# Shaping a nanobody against the toxin RelE

Tyrosine, with its flat ring and hydrogen-bonding hydroxyl, stands out on the surface considered here, amid valines, threonines and charged residues on strands and adjoining loops. The target is the addiction module toxin RelE from unclassified Planctomycetota, possibly one domain of it. The binder is a 120-residue nanobody with three binding loops, CDR1 to CDR3.

Target sequence: MRVIGRPLLESFWKKHPQARNPLVRWVDIVEGAAWGSFADIRRTFRSADLYPVGGMRYVVFNIGGSKFRLTATIQYARRDIQGTVVISQIETHPEYDKH

Starting binder: QVQLVESGGGLVQAGGSLRLSCAASGSSSPAFVMGWYRQAPGKQREVVATSEIAGITYYADSVKGRFTISRDNDKNTVDLQMNNLKPEDTADYYCRADYFLRSGKLEGYWGQGTQVTVSS

Co-folded model of the target and the binder:
Amino acid sequence: MRVIGRPLLESFWKKHPQARNPLVRWVDIVEGAAWGSFADIRRTFRSADLYPVGGMRYVVFNIGGSKFRLTATIQYARRDIQGTVVISQIETHPEYDKH
Amino acid sequence: QVQLVESGGGLVQAGGSLRLSCAASGSSSPAFVMGWYRQAPGKQREVVATSEIAGITYYADSVKGRFTISRDNDKNTVDLQMNNLKPEDTADYYCRADYFLRSGKLEGYWGQGTQVTVSS
Repeated sequence: MRVIGRPLLESFWKKHPQARNPLVRWVDIVEGAAWGSFADIRRTFRSADLYPVGGMRYVVFNIGGSKFRLTATIQYARRDIQGTVVISQIETHPEYDKH
Repeated sequence: QVQLVESGGGLVQAGGSLRLSCAASGSSSPAFVMGWYRQAPGKQREVVATSEIAGITYYADSVKGRFTISRDNDKNTVDLQMNNLKPEDTADYYCRADYFLRSGKLEGYWGQGTQVTVSS
């Protein structure tokens, strides 16, 4: 998969250094993957969730266990087309806000 | 609580233009998705356009090239510029904002609606 929106991740881990290694690992896994469906995503990331909102479908990834949440849109891979992951948001998970 | 306040509806002749505005309040975080939906009498509510926090937009096929959604994350506002209006655009227009809850679920909030009437 091609990953679009890496500057969002870089800006985020400047504020949250704990996110850098998990996000770098997530990018490496995603760039090595060829996802043809949401089932393929769930095979790679068991905790991934699908959220239909309006005319869009968003996939939510849990990063660093449950510490961080990454939300993206997915253009699935096909035989002759590389898939694309467009990062929409990276944030601290609500469980971290309890401090 | 999240509250959405809509404005800009009215009566316009076919070929005319309107701009709808919506302001969201009551959350310290910006909405993940903001958008416009519409409902004509006797029909189901349908999506018109959405804008997510990173600037990705969606348009229904019936409005592509005529409507433009824009968003200001600092003001928590979303606007819909509607050009070349047609009688079939006549509907109640609703603002919606979707927020991530502490549980990690998305929850949507609706505005009160604003009427758009396009006369032939």

Every structure and verdict here comes from computation, not measurement. Numbering runs sequentially along each chain and follows no antibody scheme. All substitutions are in the binder, and each variant is made from and compared with the current lead. Initially this is the starting binder, which has no reliably modelled position on the target.

## Tyr58 to Lys

The complex between the target and the Tyr58 to Lys variant is predicted to be less tight than the starting one. A flexible cation replaces an aromatic ring in CDR2, but neither binder docks convincingly, so contacts cannot explain the decline. The substitution is dropped.

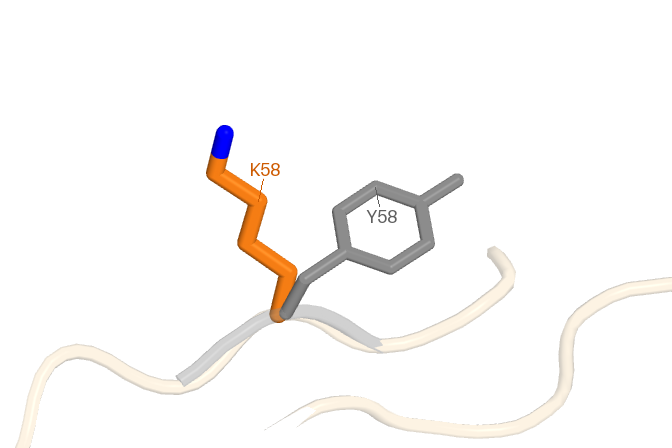
Tyr58 to Lys, with the old binder overlaid on the new pose and no target residue near enough to draw; close-ups show old side chains in gray, new ones in orange and target residues in blue. These views use one predicted model apiece and draw its polar contacts as dashes; the text follows the consensus of the predictions, so the two can differ.

## Tyr58 to Val, Ser103 to Leu and Gly104 to Met

For this variant, the interface is predicted to bind worse. Nonpolar side chains enter CDR2 at position 58 and CDR3 at 103 and 104, yet the placement stays uncertain. None can be singled out, and none is kept.

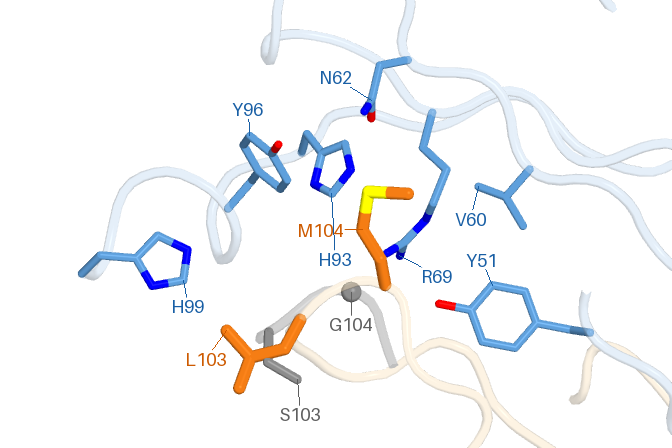
Gly104 to Met and Ser103 to Leu, with target Tyr51, Val60, Arg69 and His93.

## Phe100 to Asp

Consider Phe100 to Asp, in CDR3. Relative to the current lead, predicted affinity is lowered. Aspartate is costlier to bury than phenylalanine, though without a dependable pose that explanation is conjecture. Phe100 stays.

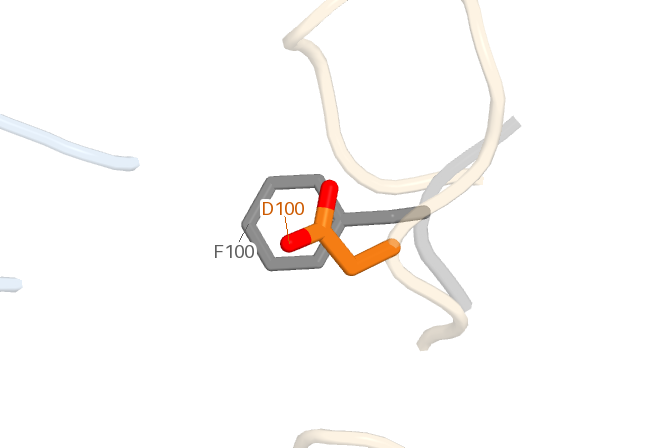
Phe100 to Asp, with the old binder overlaid on the new pose and no target residue near enough to draw.

## Ile56 to Thr and Arg102 to Ile

In the presence of these substitutions, modelled binding appears enhanced, and the variant becomes the current lead. The binder now settles into a credible pose. However, Thr56 in CDR2 makes no consistent contact and Ile102 in CDR3 only grazes target His93, so their contacts hardly account for the gain.

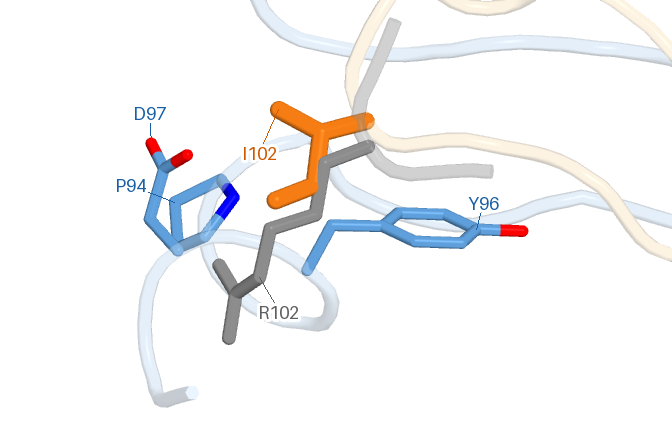
Arg102 to Ile, with target Pro94, Tyr96 and Asp97.

## Ser28 to Gly and Phe32 to Leu

Swap in these two CDR1 residues and the binder is predicted to end up far weaker. In the current lead, Ser28 has no lasting contact, whereas Phe32 packs against target Tyr58, Thr71, Ser88 and Gln89. The variant has no reliable pose. Loss of the ring is a plausible cause, although glycine may also loosen the loop. Both are discarded.

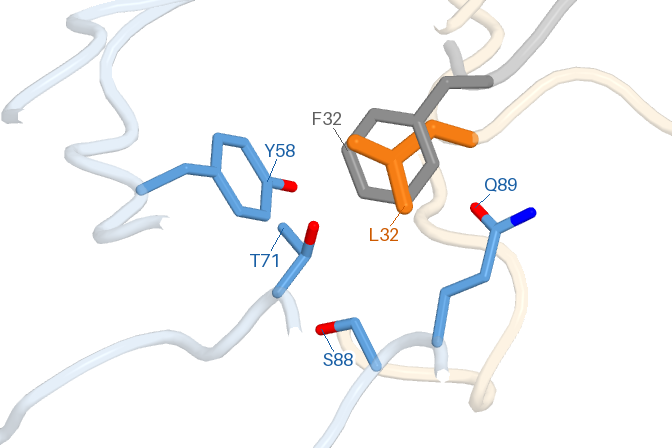
Phe32 to Leu, with target Tyr58, Thr71, Ser88 and Gln89.

## Glu52 to Asp

With Glu52 to Asp, predicted binding improves. Both acids at this CDR2 position hydrogen-bond to target Tyr58 and Ser88 and pack against that tyrosine. The differences lie elsewhere: binder Ala54 now rests on target Ser88, and the backbone of binder Gly104 hydrogen-bonds to target Tyr51. Being one methylene shorter, aspartate may let the binder sit closer. It is carried forward.

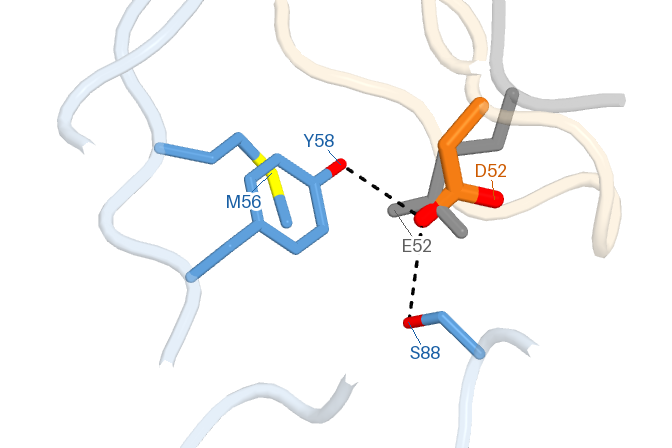
Glu52 to Asp, with target Met56, Tyr58 and Ser88.

## Phe32 to Gly

The Phe32 to Gly variant is expected to bind less tightly than the current lead. Glycine merely brushes target Ser88 and Gln89, leaving Tyr58 and Thr71 behind. CDR3 adjusts: binder Phe100 trades target Val60 for Val53 and Tyr58, and the backbone of binder Ile102 hydrogen-bonds to target Arg69. This apparently cannot compensate for the missing ring, and Phe32 stays.

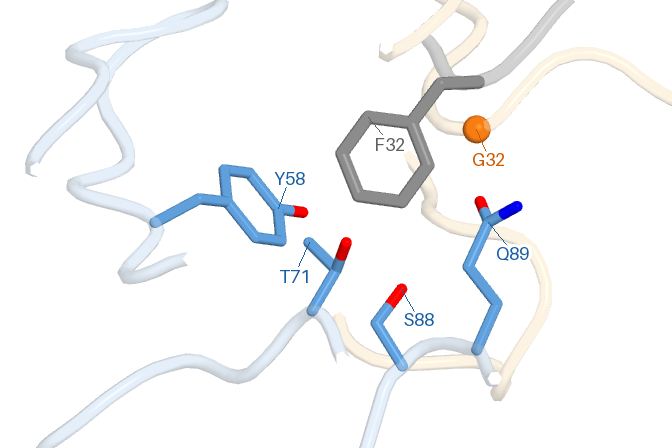
Phe32 to Gly, with target Tyr58, Thr71, Ser88 and Gln89.

## Phe32 to Ile

For the Phe32 to Ile variant, the computed interface binds worse. Isoleucine keeps the packing on target Thr71 and Gln89 but loses Tyr58 and Ser88. Together with the glycine result, this suggests that the position needs the breadth of a ring as well as hydrophobicity. The current lead stands.

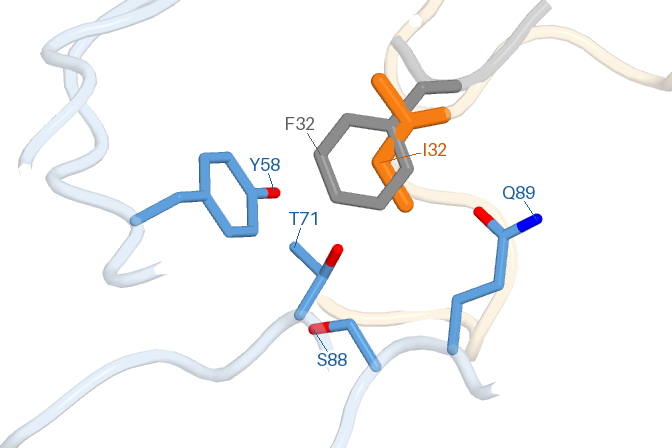
Phe32 to Ile, with target Tyr58, Thr71, Ser88 and Gln89.

## Thr50 to Arg

Consider Thr50 to Arg, in CDR2. Predicted affinity is sharply lowered. Threonine lies against target Gly54 and hydrogen-bonds to its backbone, whereas the arginine variant has no dependable pose. So close an approach to the main chain probably leaves no room for a long, charged side chain. Thr50 is retained.

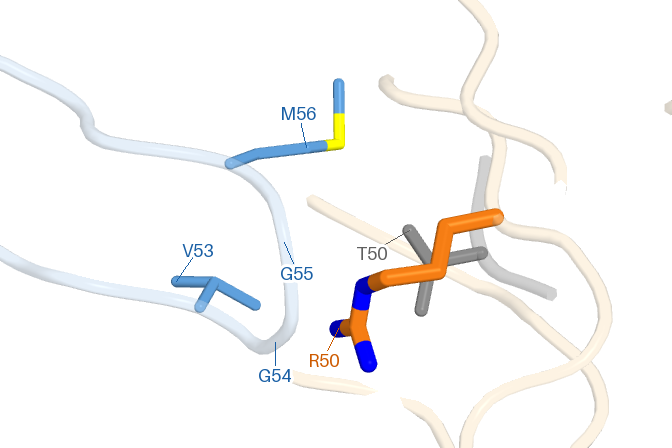
Thr50 to Arg, with target Val53, Gly54, Gly55 and Met56.

## Tyr58 to Asp and Leu106 to Arg

In the presence of this pair, modelled binding appears greatly diminished. In the current lead, binder Tyr58 packs on target Gly55 and Met56, and Leu106 in CDR3 on target Tyr51. With charges at both positions, the placement becomes uncertain. Either lost packing contact could be responsible, and neither substitution is kept.

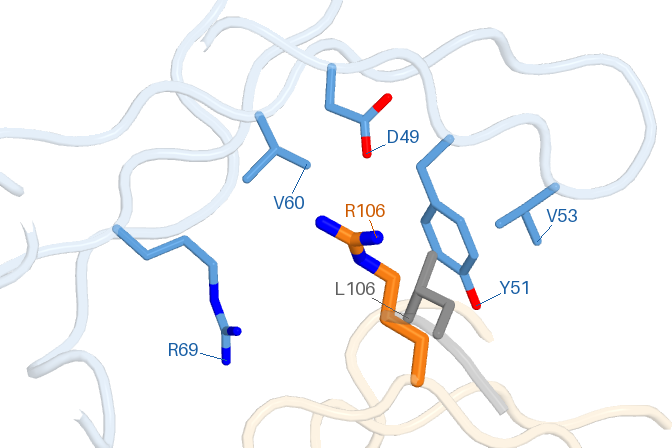
Leu106 to Arg, with target Asp49, Tyr51, Val53, Val60 and Arg69.

## Pro30 to Ser and Asp52 to Asn

Swap in these residues and the variant is predicted to bind much like the current lead, which stays. Position 30 in CDR1 makes no consistent contact either way. Asn52 preserves aspartate's packing and its hydrogen bonds to target Tyr58 and Ser88, suggesting that length and hydrogen bonding matter more here than charge.

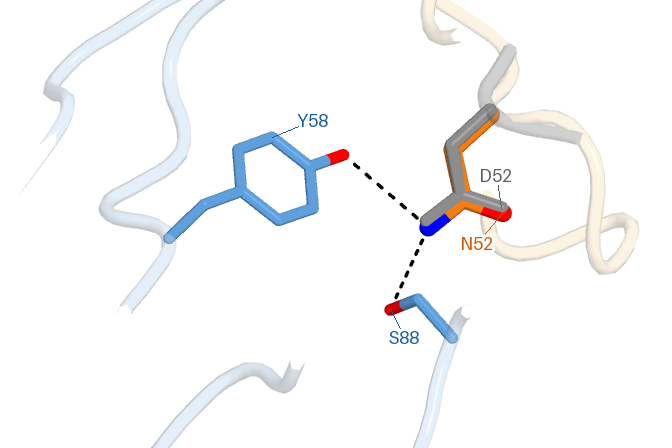
Asp52 to Asn, with target Tyr58 and Ser88.

## Phe100 to Trp

With Phe100 to Trp, predicted binding improves greatly. Phenylalanine packs on target Val60, Arg69 and Thr71. Tryptophan keeps the first two, exchanges Thr71 for Tyr51, and adds a hydrogen bond to target Gln89. The indole probably suits this mixed surface because it combines a wider face with an NH donor. This variant becomes the current lead.

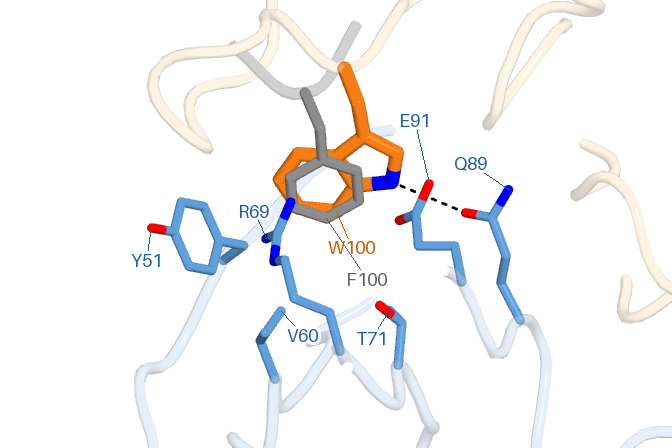
Phe100 to Trp, with target Tyr51, Val60, Arg69, Thr71, Gln89 and Glu91.

## Lys105 to Arg

The complex with the Lys105 to Arg variant is predicted to be about as tight as that of the current lead. This CDR3 lysine only skims target Tyr51, and arginine finds no regular partner. The position seems peripheral, and lysine stays.

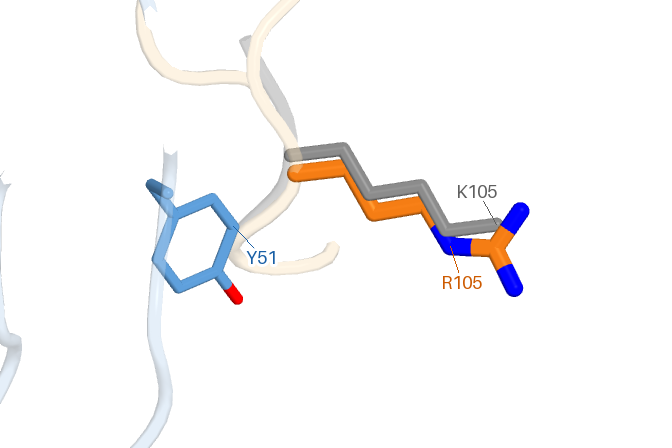
Lys105 to Arg, with target Tyr51.

## Ser103 to Asp and Gly104 to Glu

For this variant, the interface is computed to bind much the same. Position 103 makes no persistent contact as either residue. Glu104 packs against and hydrogen-bonds to target His93, but glycine's backbone bond to target Tyr51 is lost. Gain and loss may cancel, and the pair is not adopted.

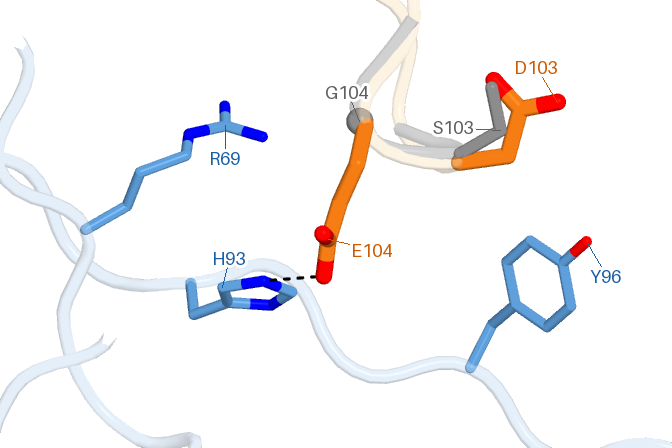
Gly104 to Glu and Ser103 to Asp, with target Arg69, His93 and Tyr96.

## Asp52 to Ser and Ala54 to Asn

Consider these two CDR2 substitutions. Predicted affinity falls steeply. Ser52 scarcely reaches target Tyr58 and loses aspartate's hydrogen bonds to it and to Ser88. Asn54 packs on target Ser88, as alanine does, and adds a bond to its backbone, while binder Phe32 loses contact with that serine. Ser52 may be too short, or Asn54 may crowd the ring. Both are dropped.

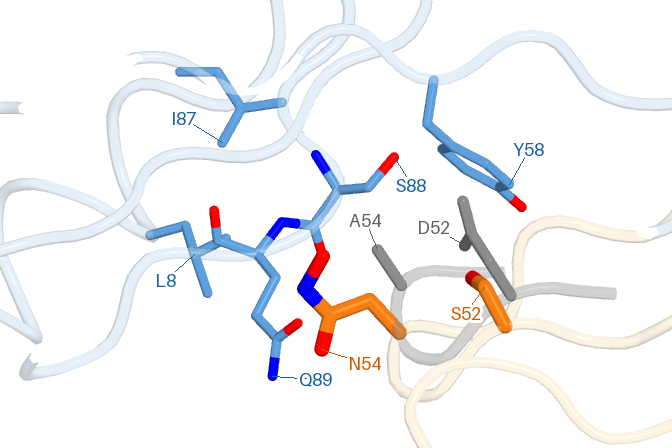
Ala54 to Asn and Asp52 to Ser, with target Leu8, Tyr58, Ile87, Ser88 and Gln89.

## Ser29 to Arg, Thr56 to Leu and Ile102 to Arg

In the presence of these substitutions, modelled binding appears enhanced, and all three are carried forward. Arg29 in CDR1 forms a salt bridge with target Glu91, where serine had no regular partner. Leu56 packs on target Met56 and Thr73, which threonine only grazed. Arg102, the starting residue restored, packs on target Asp97, whereas isoleucine just brushed Pro94, Glu95 and Tyr96.

Binder Val33 also gains packing on target Val53, and the backbone of binder Gly104 a hydrogen bond to target Arg69. Charge complementarity and fuller nonpolar packing may both help, but their shares cannot be separated.

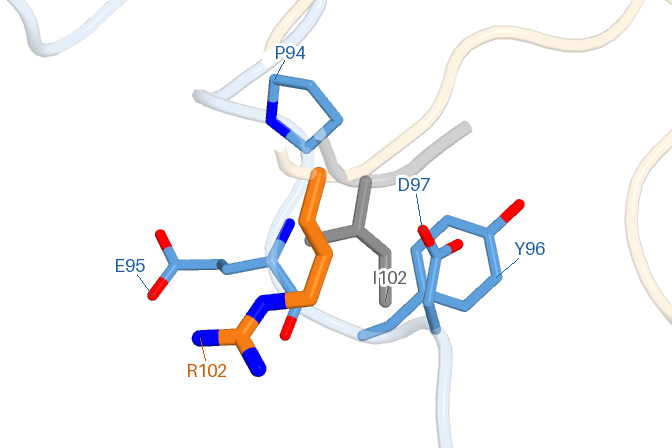
Ile102 to Arg, with target Pro94, Glu95, Tyr96 and Asp97.

## Leu106 to Trp

Swap in Leu106 to Trp and the binder is predicted to end up weaker. Both residues pack on target Tyr51 and Val53, but neighbouring contacts suffer. Binder Ile53 and Trp100 lose, respectively, their packing and hydrogen bond with target Gln89, and binder Gly104 loses its bond to target Tyr51. The bulkier ring probably shifts the binder, so leucine stays.

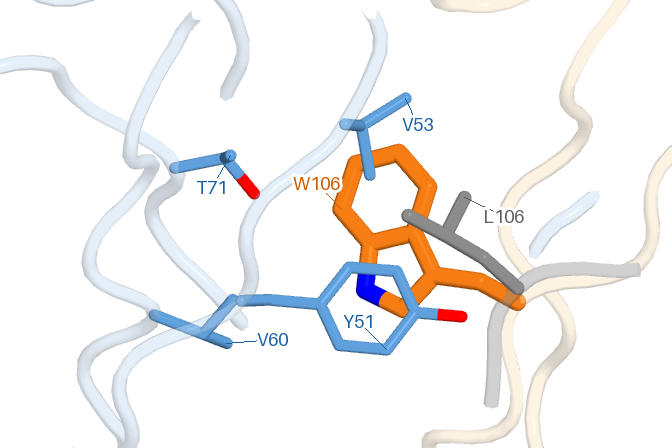
Leu106 to Trp, with target Tyr51, Val53, Val60 and Thr71.

## What the target asks of a binder

The best design carries Arg29, Asp52, Leu56 and Trp100 in place of the starting residues. It has a confidently modelled interface and is predicted to bind far better than the starting binder.

Final binder: QVQLVESGGGLVQAGGSLRLSCAASGSSRPAFVMGWYRQAPGKQREVVATSDIAGLTYYADSVKGRFTISRDNDKNTVDLQMNNLKPEDTADYYCRADYWLRSGKLEGYWGQGTQVTVSS

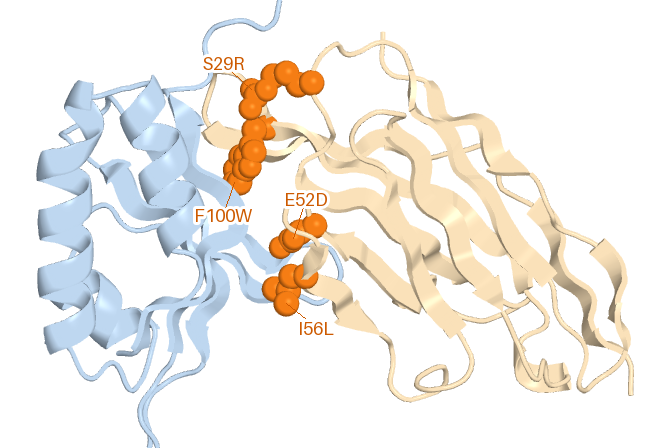
The final complex, with the target in pale blue, the binder in pale orange and side chains that differ from the start as orange spheres.

The predictions favor two aromatic anchors on the target's strands: phenylalanine at binder position 32, spanning target Tyr58, Thr71, Ser88 and Gln89, and tryptophan at 100, covering target Tyr51 and Val60 while bonding to Gln89. They also favor compact polar residues in CDR2: threonine at 50 against target Gly54, and aspartate, or apparently asparagine, at 52 for target Tyr58 and Ser88.

Around this core, binder Tyr58 covers target Gly55 and Met56, and binder Leu106 covers target Tyr51 and Val53. Leucine at 56 and arginines at 29 and 102, facing target Glu91 and Asp97, are supported only as a group. Positions 30, 103 and 105 appear more tolerant.

The predictions argue against shrinking residue 32, placing arginine at 50 or tryptophan at 106, combining Ser52 with Asn54, and introducing charges at 58 and 106 together.